# Shaping a minibinder against an H-NS family protein

The surface this binder covers on its target, an H-NS histone family protein from Xanthomonadales, combines a partly hydrophobic helical region, a basic linker, and a loop rich in arginine and glycine with tryptophans nearby. The binder is a helical miniprotein of 92 residues. Every structure and binding call here comes from computation, and none has been measured.

Target sequence: MAIDLKNLNVDQLEELISRAKARIMEVKEETVNKLREELAAKARAHGFDISDLFGGRGKAAPRKAKSSVKPKYRHPGNPDVTWSGRGRQPVWVREALASGKSLDDLAI

Starting binder: SIMDLFPGLSEEQEESLKNQLDFLEDQLEDEDYKEAVEIMKEAYKKMGAETFGLIVQVAFYVEAGKAQTDEEQLEAFMGMVNFMKNFLKKNQ

Predicted starting complex, target first:
């Protein structure tokens, strides 16, 4: 299917960009789910269960972050929720990107 | 480079591990970071690059992928480190 940009007005172009960004995020999540299935199968072959990998199900006392960590991004709907910009993008960041926002829109 | 401690990973596994280590170094006090790295190095030696790399990918894409905060992400990566610590106890 070929897309012809010359026949689209500004509103149509903006909607196309928003939908393309959302689709990119969907493809990335589908890839992660496939990887999860592959990793679960290989984990069992190596003698461990993927659910045993993470104590978030229950109990390891959380470690405190050191006090010098500075947030870089802030949740638009909850100012107490922030992200340092390091590691894996939080769910709220990925959802914002899927809705058409940019990281610059979230920056403090 | 700290990545020299973990040869034999795919490019994606190396990127995931580097992001995890950068995050841990940012979030943990130096002694806690060094302890986590030592546990990961010993686990890598015992389980091998293929198994270690898979665990790193799961921690990054699946468990940290559920995180809403840096605290939840820290819990996800420390969960991986704790699993590796327990694996080492169980196999030695």
């Amino acid at each position: 299917m070929a897309i012809d940009l010359k026949n689209l007005n500004v509103d149509q172009l903006e909607e196309l960009i928003s939908r393309a960004k959302a689709r990119i995020m969907e493809v990335k999540e589908e890839t992660v789910n496939k990887l999860r299935e592959e990793l679960a199968a290989k984990a069992r072959a190596h003698g461990f269960d993927i659910s045993d990998l993470f104590g978030g199900r229950g109990k390891a006392a959380p470690r405190k972050a050191k006090s010098s960590v500075k947030p870089k991004y802030r949740h638009p709907g909850n100012p107490d929720v922030t992200w340092s910009g390091r590691g894996r993008q939080p769910v709220w960041v990925r959802e914002a990107l899927a809705s058409g926002k940019s990281l610059d829109d979230l920056a403090i | 480079s700290i990545m020299d401690l973990f040869p034999g990973l795919s490019e994606e596994q190396e990127e995931s591990l580097k992001n995890q280590l950068d995050f841990l170094e940012d979030q943990l006090e130096d002694e806690d970071y060094k302890e986590a790295v030592e546990i990961m190095k010993e686990a890598y030696k015992k389980m091998g690059a293929e198994t270690f790399g898979l665990i790193v990918q799961v921690a990054f894409y699946v468990e940290a992928g559920k995180a809403q905060t840096d605290e939840e992400q820290l819990e996800a990566f420390m969960g991986m480190v704790n699993f590796m610590k327990n694996f080492l106890k169980k196999n030695q």

Each variant is built on the running best, initially the starting binder.

## The arginine loop and its flanks

The first variant pairs A64Q with D70Q. Binder Ala64 rests against target Arg88, while Asp70, on binder helix 4, lies against target Trp83 and hydrogen-bonds to Ser84. The predicted binding call is weakened relative to the running best. No reliable pose emerges, so neither mutation can be singled out.

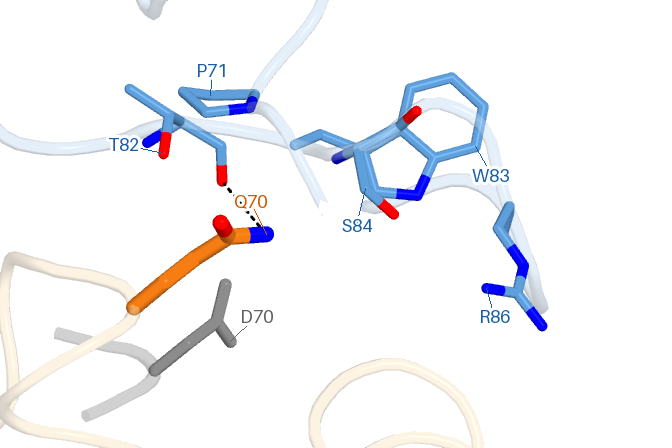
D70Q near target Trp83 and Ser84, with the old side chain gray, the new one orange and target residues blue. Throughout, dashed lines are the polar contacts of just the one model drawn; the text follows the consensus of the predictions, so the two can differ.

E50D, F60Y and G65L all fall on binder helix 3, where Glu50 grazes target Lys42, Phe60 leans on target Arg88, and the Gly65 backbone hydrogen-bonds to target Arg94. Adding them should make binding weaker. The binder's placement becomes too uncertain to show why.

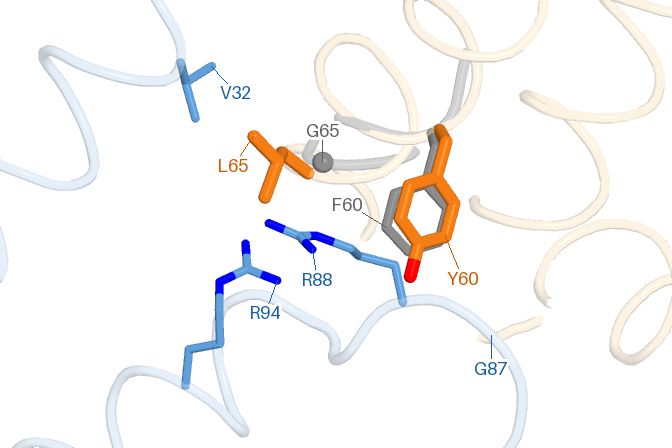
G65L and F60Y with target Gly87, Arg88 and Arg94.

Next come E25L and D70S. The backbone of binder Glu25 hydrogen-bonds to Lys66 in the target's linker, and Asp70 holds target Ser84. This variant's predicted binding underperforms the running best, without a dependable pose. Both replacements of Asp70 hint that the aspartate matters, though neither comes alone.

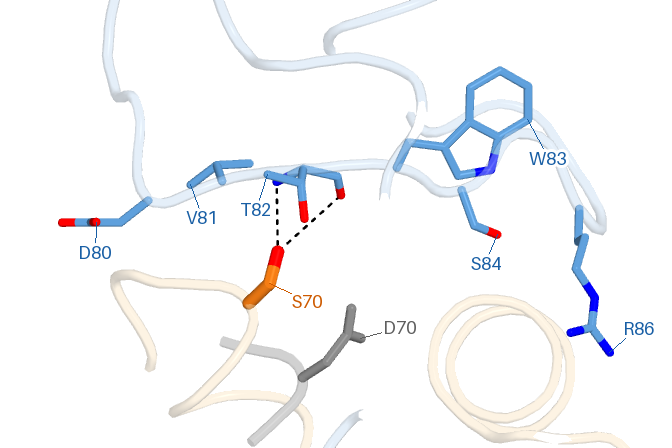
D70S with target Trp83, Ser84 and Arg86.

E35Q and F83Y alter binder Glu35, which forms a salt bridge with target Arg63, and binder Phe83, which sits among target Phe48, Asp52 and Leu53. The computed call is weakened binding. The complex is poorly defined, so a lost charge pair or a buried hydroxyl is only a guess at the cause.

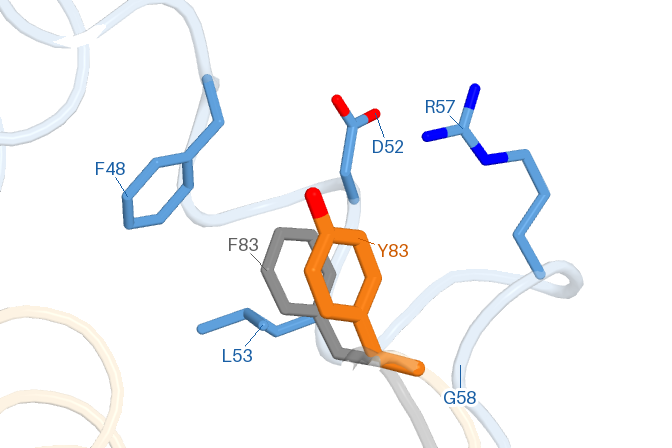
F83Y with target Phe48, Asp52 and Leu53.

A59G, Q68L and G79A arrive together. Binder Ala59 and Gly79 just brush target Phe54 and Leu53, respectively, whereas Gln68 touches target Val91 and hydrogen-bonds with Trp92. These mutations should loosen binding. There is no trustworthy pose to inspect, but leucine cannot make glutamine's side-chain hydrogen bond, and glycine may destabilize helix 3.

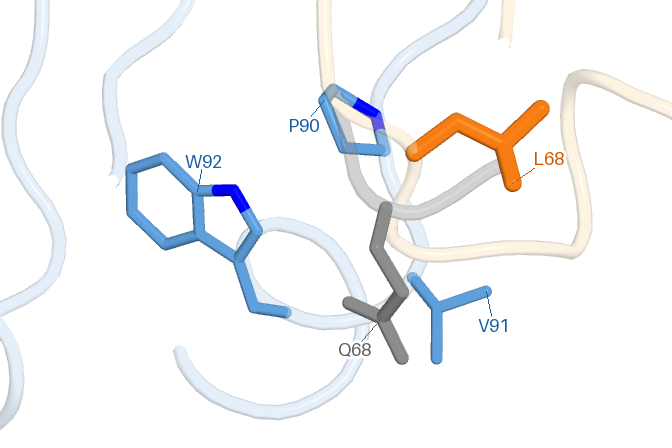
Q68L, laid onto the earlier design's pose, with target Pro90, Val91 and Trp92.

## The helical face and the linker

Still on the starting binder, Y61E replaces a tyrosine lying against target Arg88, and N86L an asparagine with no lasting target contact. The variant's predicted binding outperforms the running best, and both mutations are carried forward. Glu61 forms a salt bridge with target Arg88, and Leu86 reaches target Phe48. Charge pairing and hydrophobic burial could each contribute.

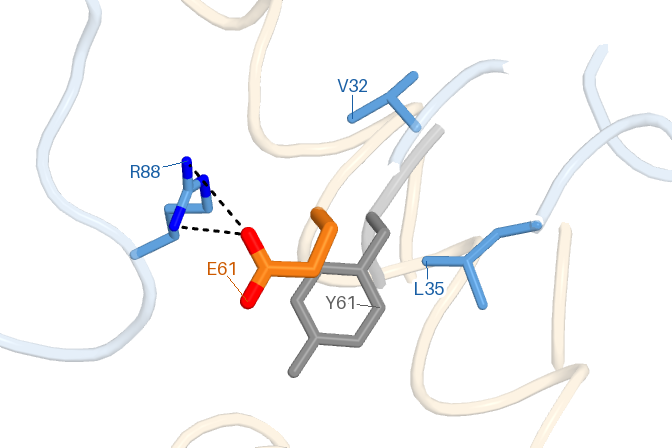
Y61E with target Val32, Leu35 and Arg88.

Q27F, Q57E and K90V span three binder helices. Gln27 pairs backbones with target Lys66 and touches Val69; Gln57 meets target Leu35; Lys90 touches target Phe48 and hydrogen-bonds to the Gly47 backbone. The predicted call is improved, making this the running best.

The pose shifts. Binder Phe27 keeps the old contacts and adds target Ser84 and Arg86, Glu57 forms a salt bridge with target Lys28, and Val90 nestles among target Leu39, Lys42, Ala43 and Phe48. Each looks chemically well matched, but the credit cannot be divided.

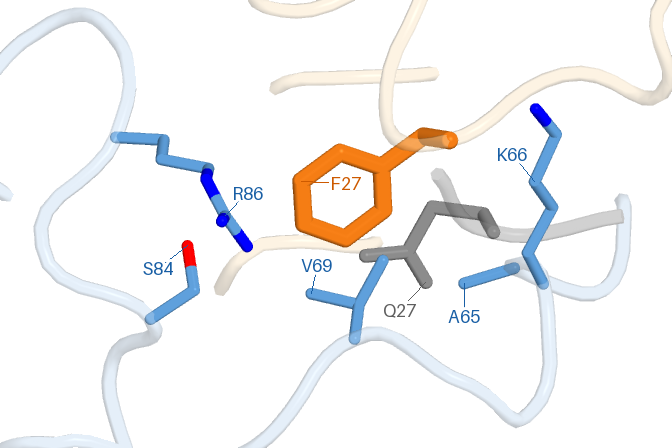
Q27F with target Lys66, Val69, Ser84 and Arg86.

E29R, E57N and E75N each replace a binder glutamate. Glu57 pairs with target Lys28, while Glu29 and Glu75 only skim target Lys66 and Pro62. Adding these should make binding weaker. Arg29 pairs backbones with target Lys64 and Asn75 settles against target Pro62, but Asn57 offers target Lys28 only a hydrogen bond. Losing that salt bridge is a plausible cost.

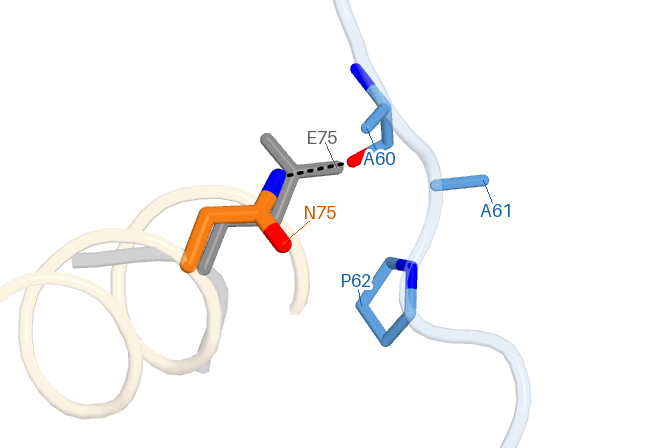
E75N with target Ala60, Ala61 and Pro62.

E29Q alone neutralizes the binder glutamate that skims target Lys66. Its predicted binding parallels the running best, and it is not kept. Gln29 makes only glancing contact with target Ala65 and Lys66, suggesting that the negative charge here is dispensable.

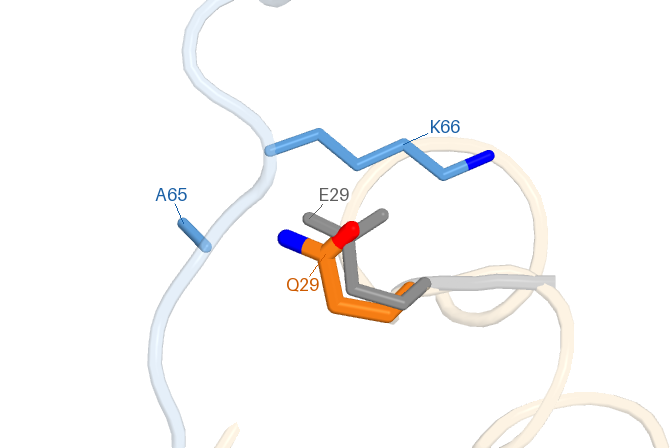
E29Q with target Ala65 and Lys66.

E57L and F87D change the binder's partner for target Lys28 and a ring resting on target Leu39. The computed call is greatly weakened binding. The binder shifts, its Leu54 leaves target Lys28, Thr31 and Val32, and the new Leu57 and Asp87 scarcely reach target Leu35 and His46. Removing a salt bridge while putting a charge beside a hydrophobic patch probably unsettles this whole face.

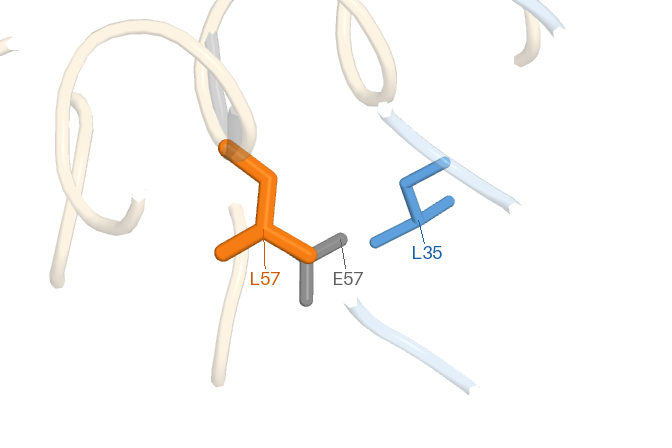
E57L near target Leu35, with the old binder laid onto the new pose.

## Across the interface and beyond its rim

G65D, A67W and D70V return to the arginine loop and its flanks. Binder Gly65 and Ala67 hydrogen-bond through their backbones to target Arg94 and Val91, and Asp70 engages target Trp83 and Ser84. Together the mutations should weaken binding. Asp65 gains salt bridges to target Arg88 and Arg94, but Trp67 and Val70 find no stable partner, and binder Gln68 loses its backbone bond to target Trp92. The new charge pairs apparently cannot replace that hydrogen-bond network.

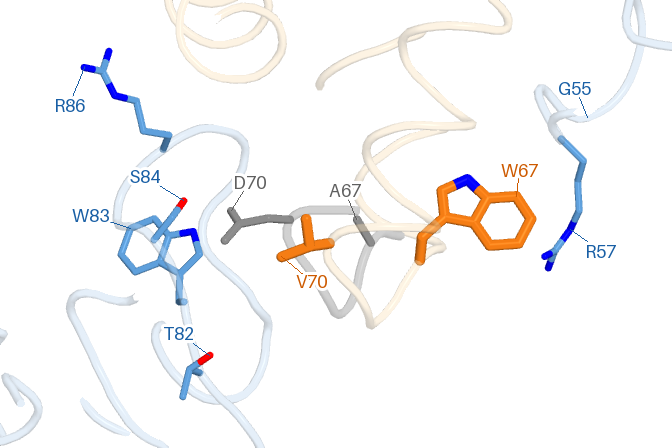
D70V and A67W with target Thr82, Trp83, Ser84 and Arg86.

In the F23Y, L54I and F87Y variant, the old Phe23 covers target Arg86 and Gly87, Leu54 fits against target Lys28, Thr31 and Val32, and Phe87 meets target Leu39. Predicted binding matches the running best, which stands. Both tyrosines preserve the ring contacts, while Ile54 keeps only target Lys28. A new contact between binder Ile55 and target Leu35 may compensate.

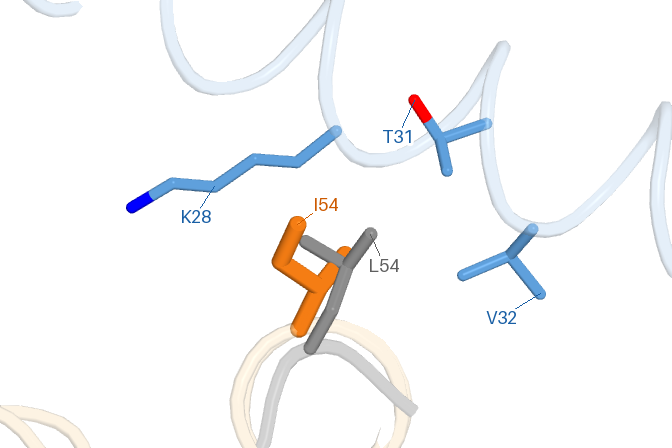
L54I with target Lys28, Thr31 and Val32.

P7S changes a binder loop proline that has no persistent target contact. The predicted call is unchanged, and the proline stays. Serine also remains clear of the target, which probably explains the tolerance.

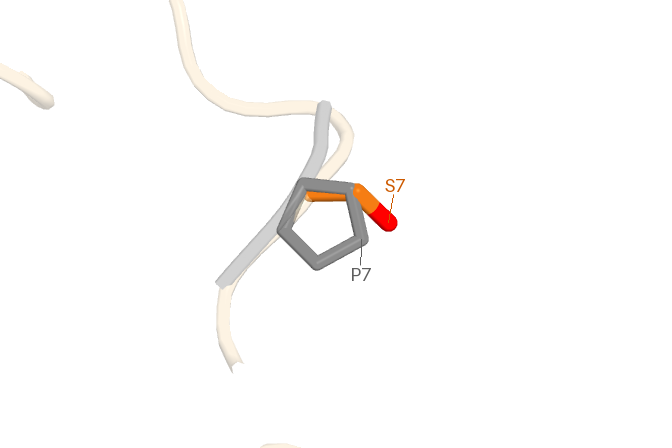
P7S, with no target residue close enough to draw.

## Around target Arg86 and Leu39

F27E replaces the binder ring spanning target Val69, Ser84 and Arg86. Adding it should make binding weaker. Glu27 gains a salt bridge to target Arg86 but gives up the packing, and its backbone partner moves from target Lys66 to Lys64. Binder Asp30 also loses its salt bridge to that Lys66. This single mutation suggests that a ring serves the site better than a complementary charge.

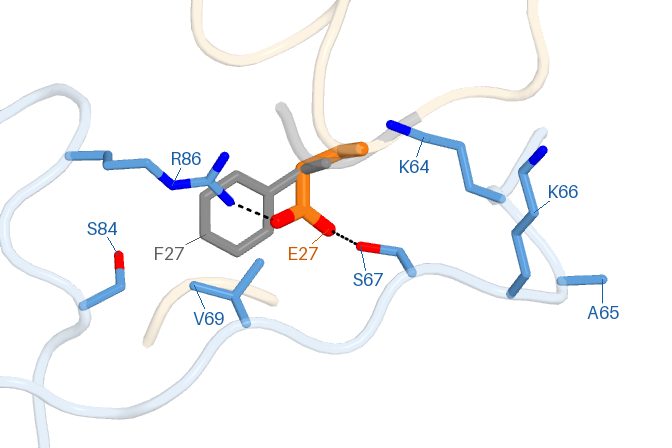
F27E with target Lys64, Lys66, Val69, Ser84 and Arg86.

F87Y, now alone, adds a hydroxyl to the binder ring on target Leu39. Its modelled binding is on a par with the running best, so phenylalanine remains. Tyr87 makes the same contact, and presumably either ring supplies the needed surface.

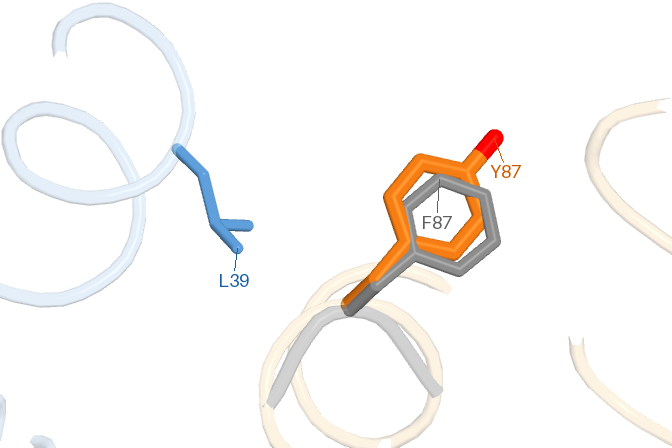
F87Y with target Leu39.

D26A trims a binder aspartate that lies against target Arg86 and forms a salt bridge with it. The predicted call is improved, and this becomes the running best. Ala26 still touches the arginine, binder Asp22 takes over the salt bridge, and binder Phe60 reaches target Gly87. Alanine may stabilize helix 1 or relieve crowding among its acids, though the contacts alone do not settle the reason.

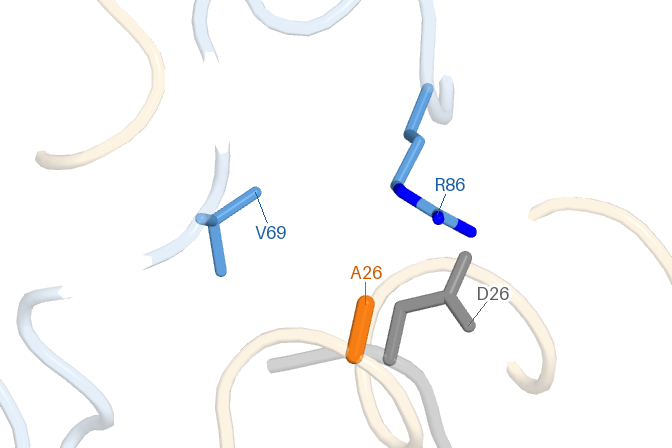
D26A with target Val69 and Arg86.

D22E and F23H change that Asp22 and the neighboring binder ring over target Arg86 and Gly87. Adding them should leave binding about the same, and neither is retained. His23 keeps the ring's contacts, while Glu22 hardly reaches target Arg86, suggesting that this salt bridge is not essential.

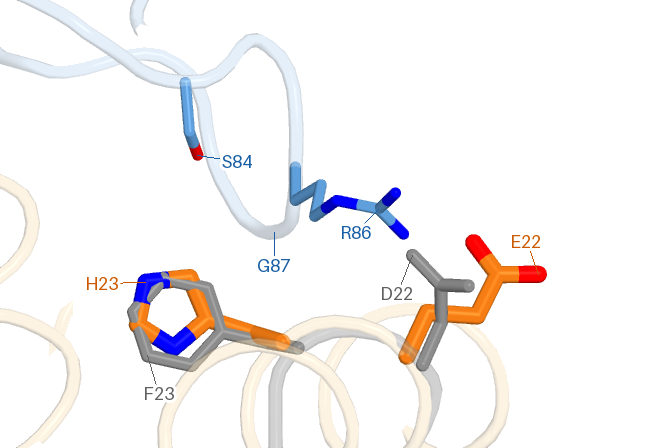
F23H and D22E with target Ser84, Arg86 and Gly87.

## The whole interface

The best design carries D26A, Q27F, Q57E, Y61E, N86L and K90V. Its interface is modelled with confidence, and its predicted binding is far better than the starting binder's.

Final binder: SIMDLFPGLSEEQEESLKNQLDFLEAFLEDEDYKEAVEIMKEAYKKMGAETFGLIVEVAFEVEAGKAQTDEEQLEAFMGMVNFMKLFLKVNQ

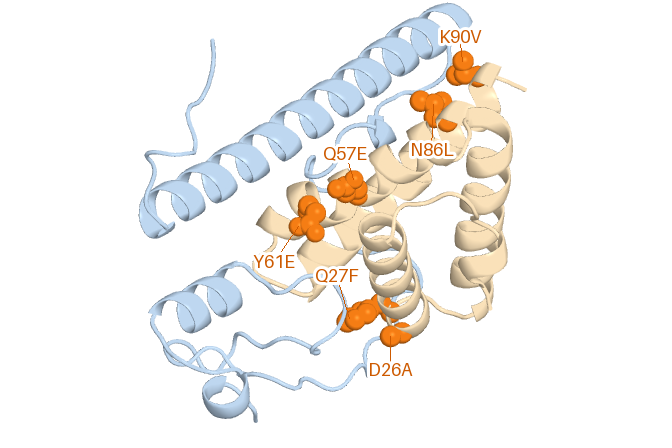
The final complex, with the target pale blue, the binder pale orange and side chains that differ from the start as orange spheres.

Against the target's helical face, the predictions favor hydrophobic side chains at binder positions 83, 86, 87 and 90, covering the patch around target Leu39 and Phe48. They also favor glutamates at binder positions 57 and 61, opposite target Lys28 and Arg88, although these gains come from combined mutations. Beside target Arg86, single mutations support an aromatic ring at binder position 27 and alanine at 26.

Binder Ala67, Gln68 and Asp70 appear worth preserving for their hydrogen bonds to target Val91, Trp92 and Ser84, while binder positions 7 and 29 tolerate modest changes and 87 accepts tyrosine. The predictions disfavor variants that disturb that polar network, remove the acid at 57, or put an acid in place of the ring at 27 or 87. A new salt bridge is not enough to improve predicted binding when it comes at the expense of good packing or backbone hydrogen bonds.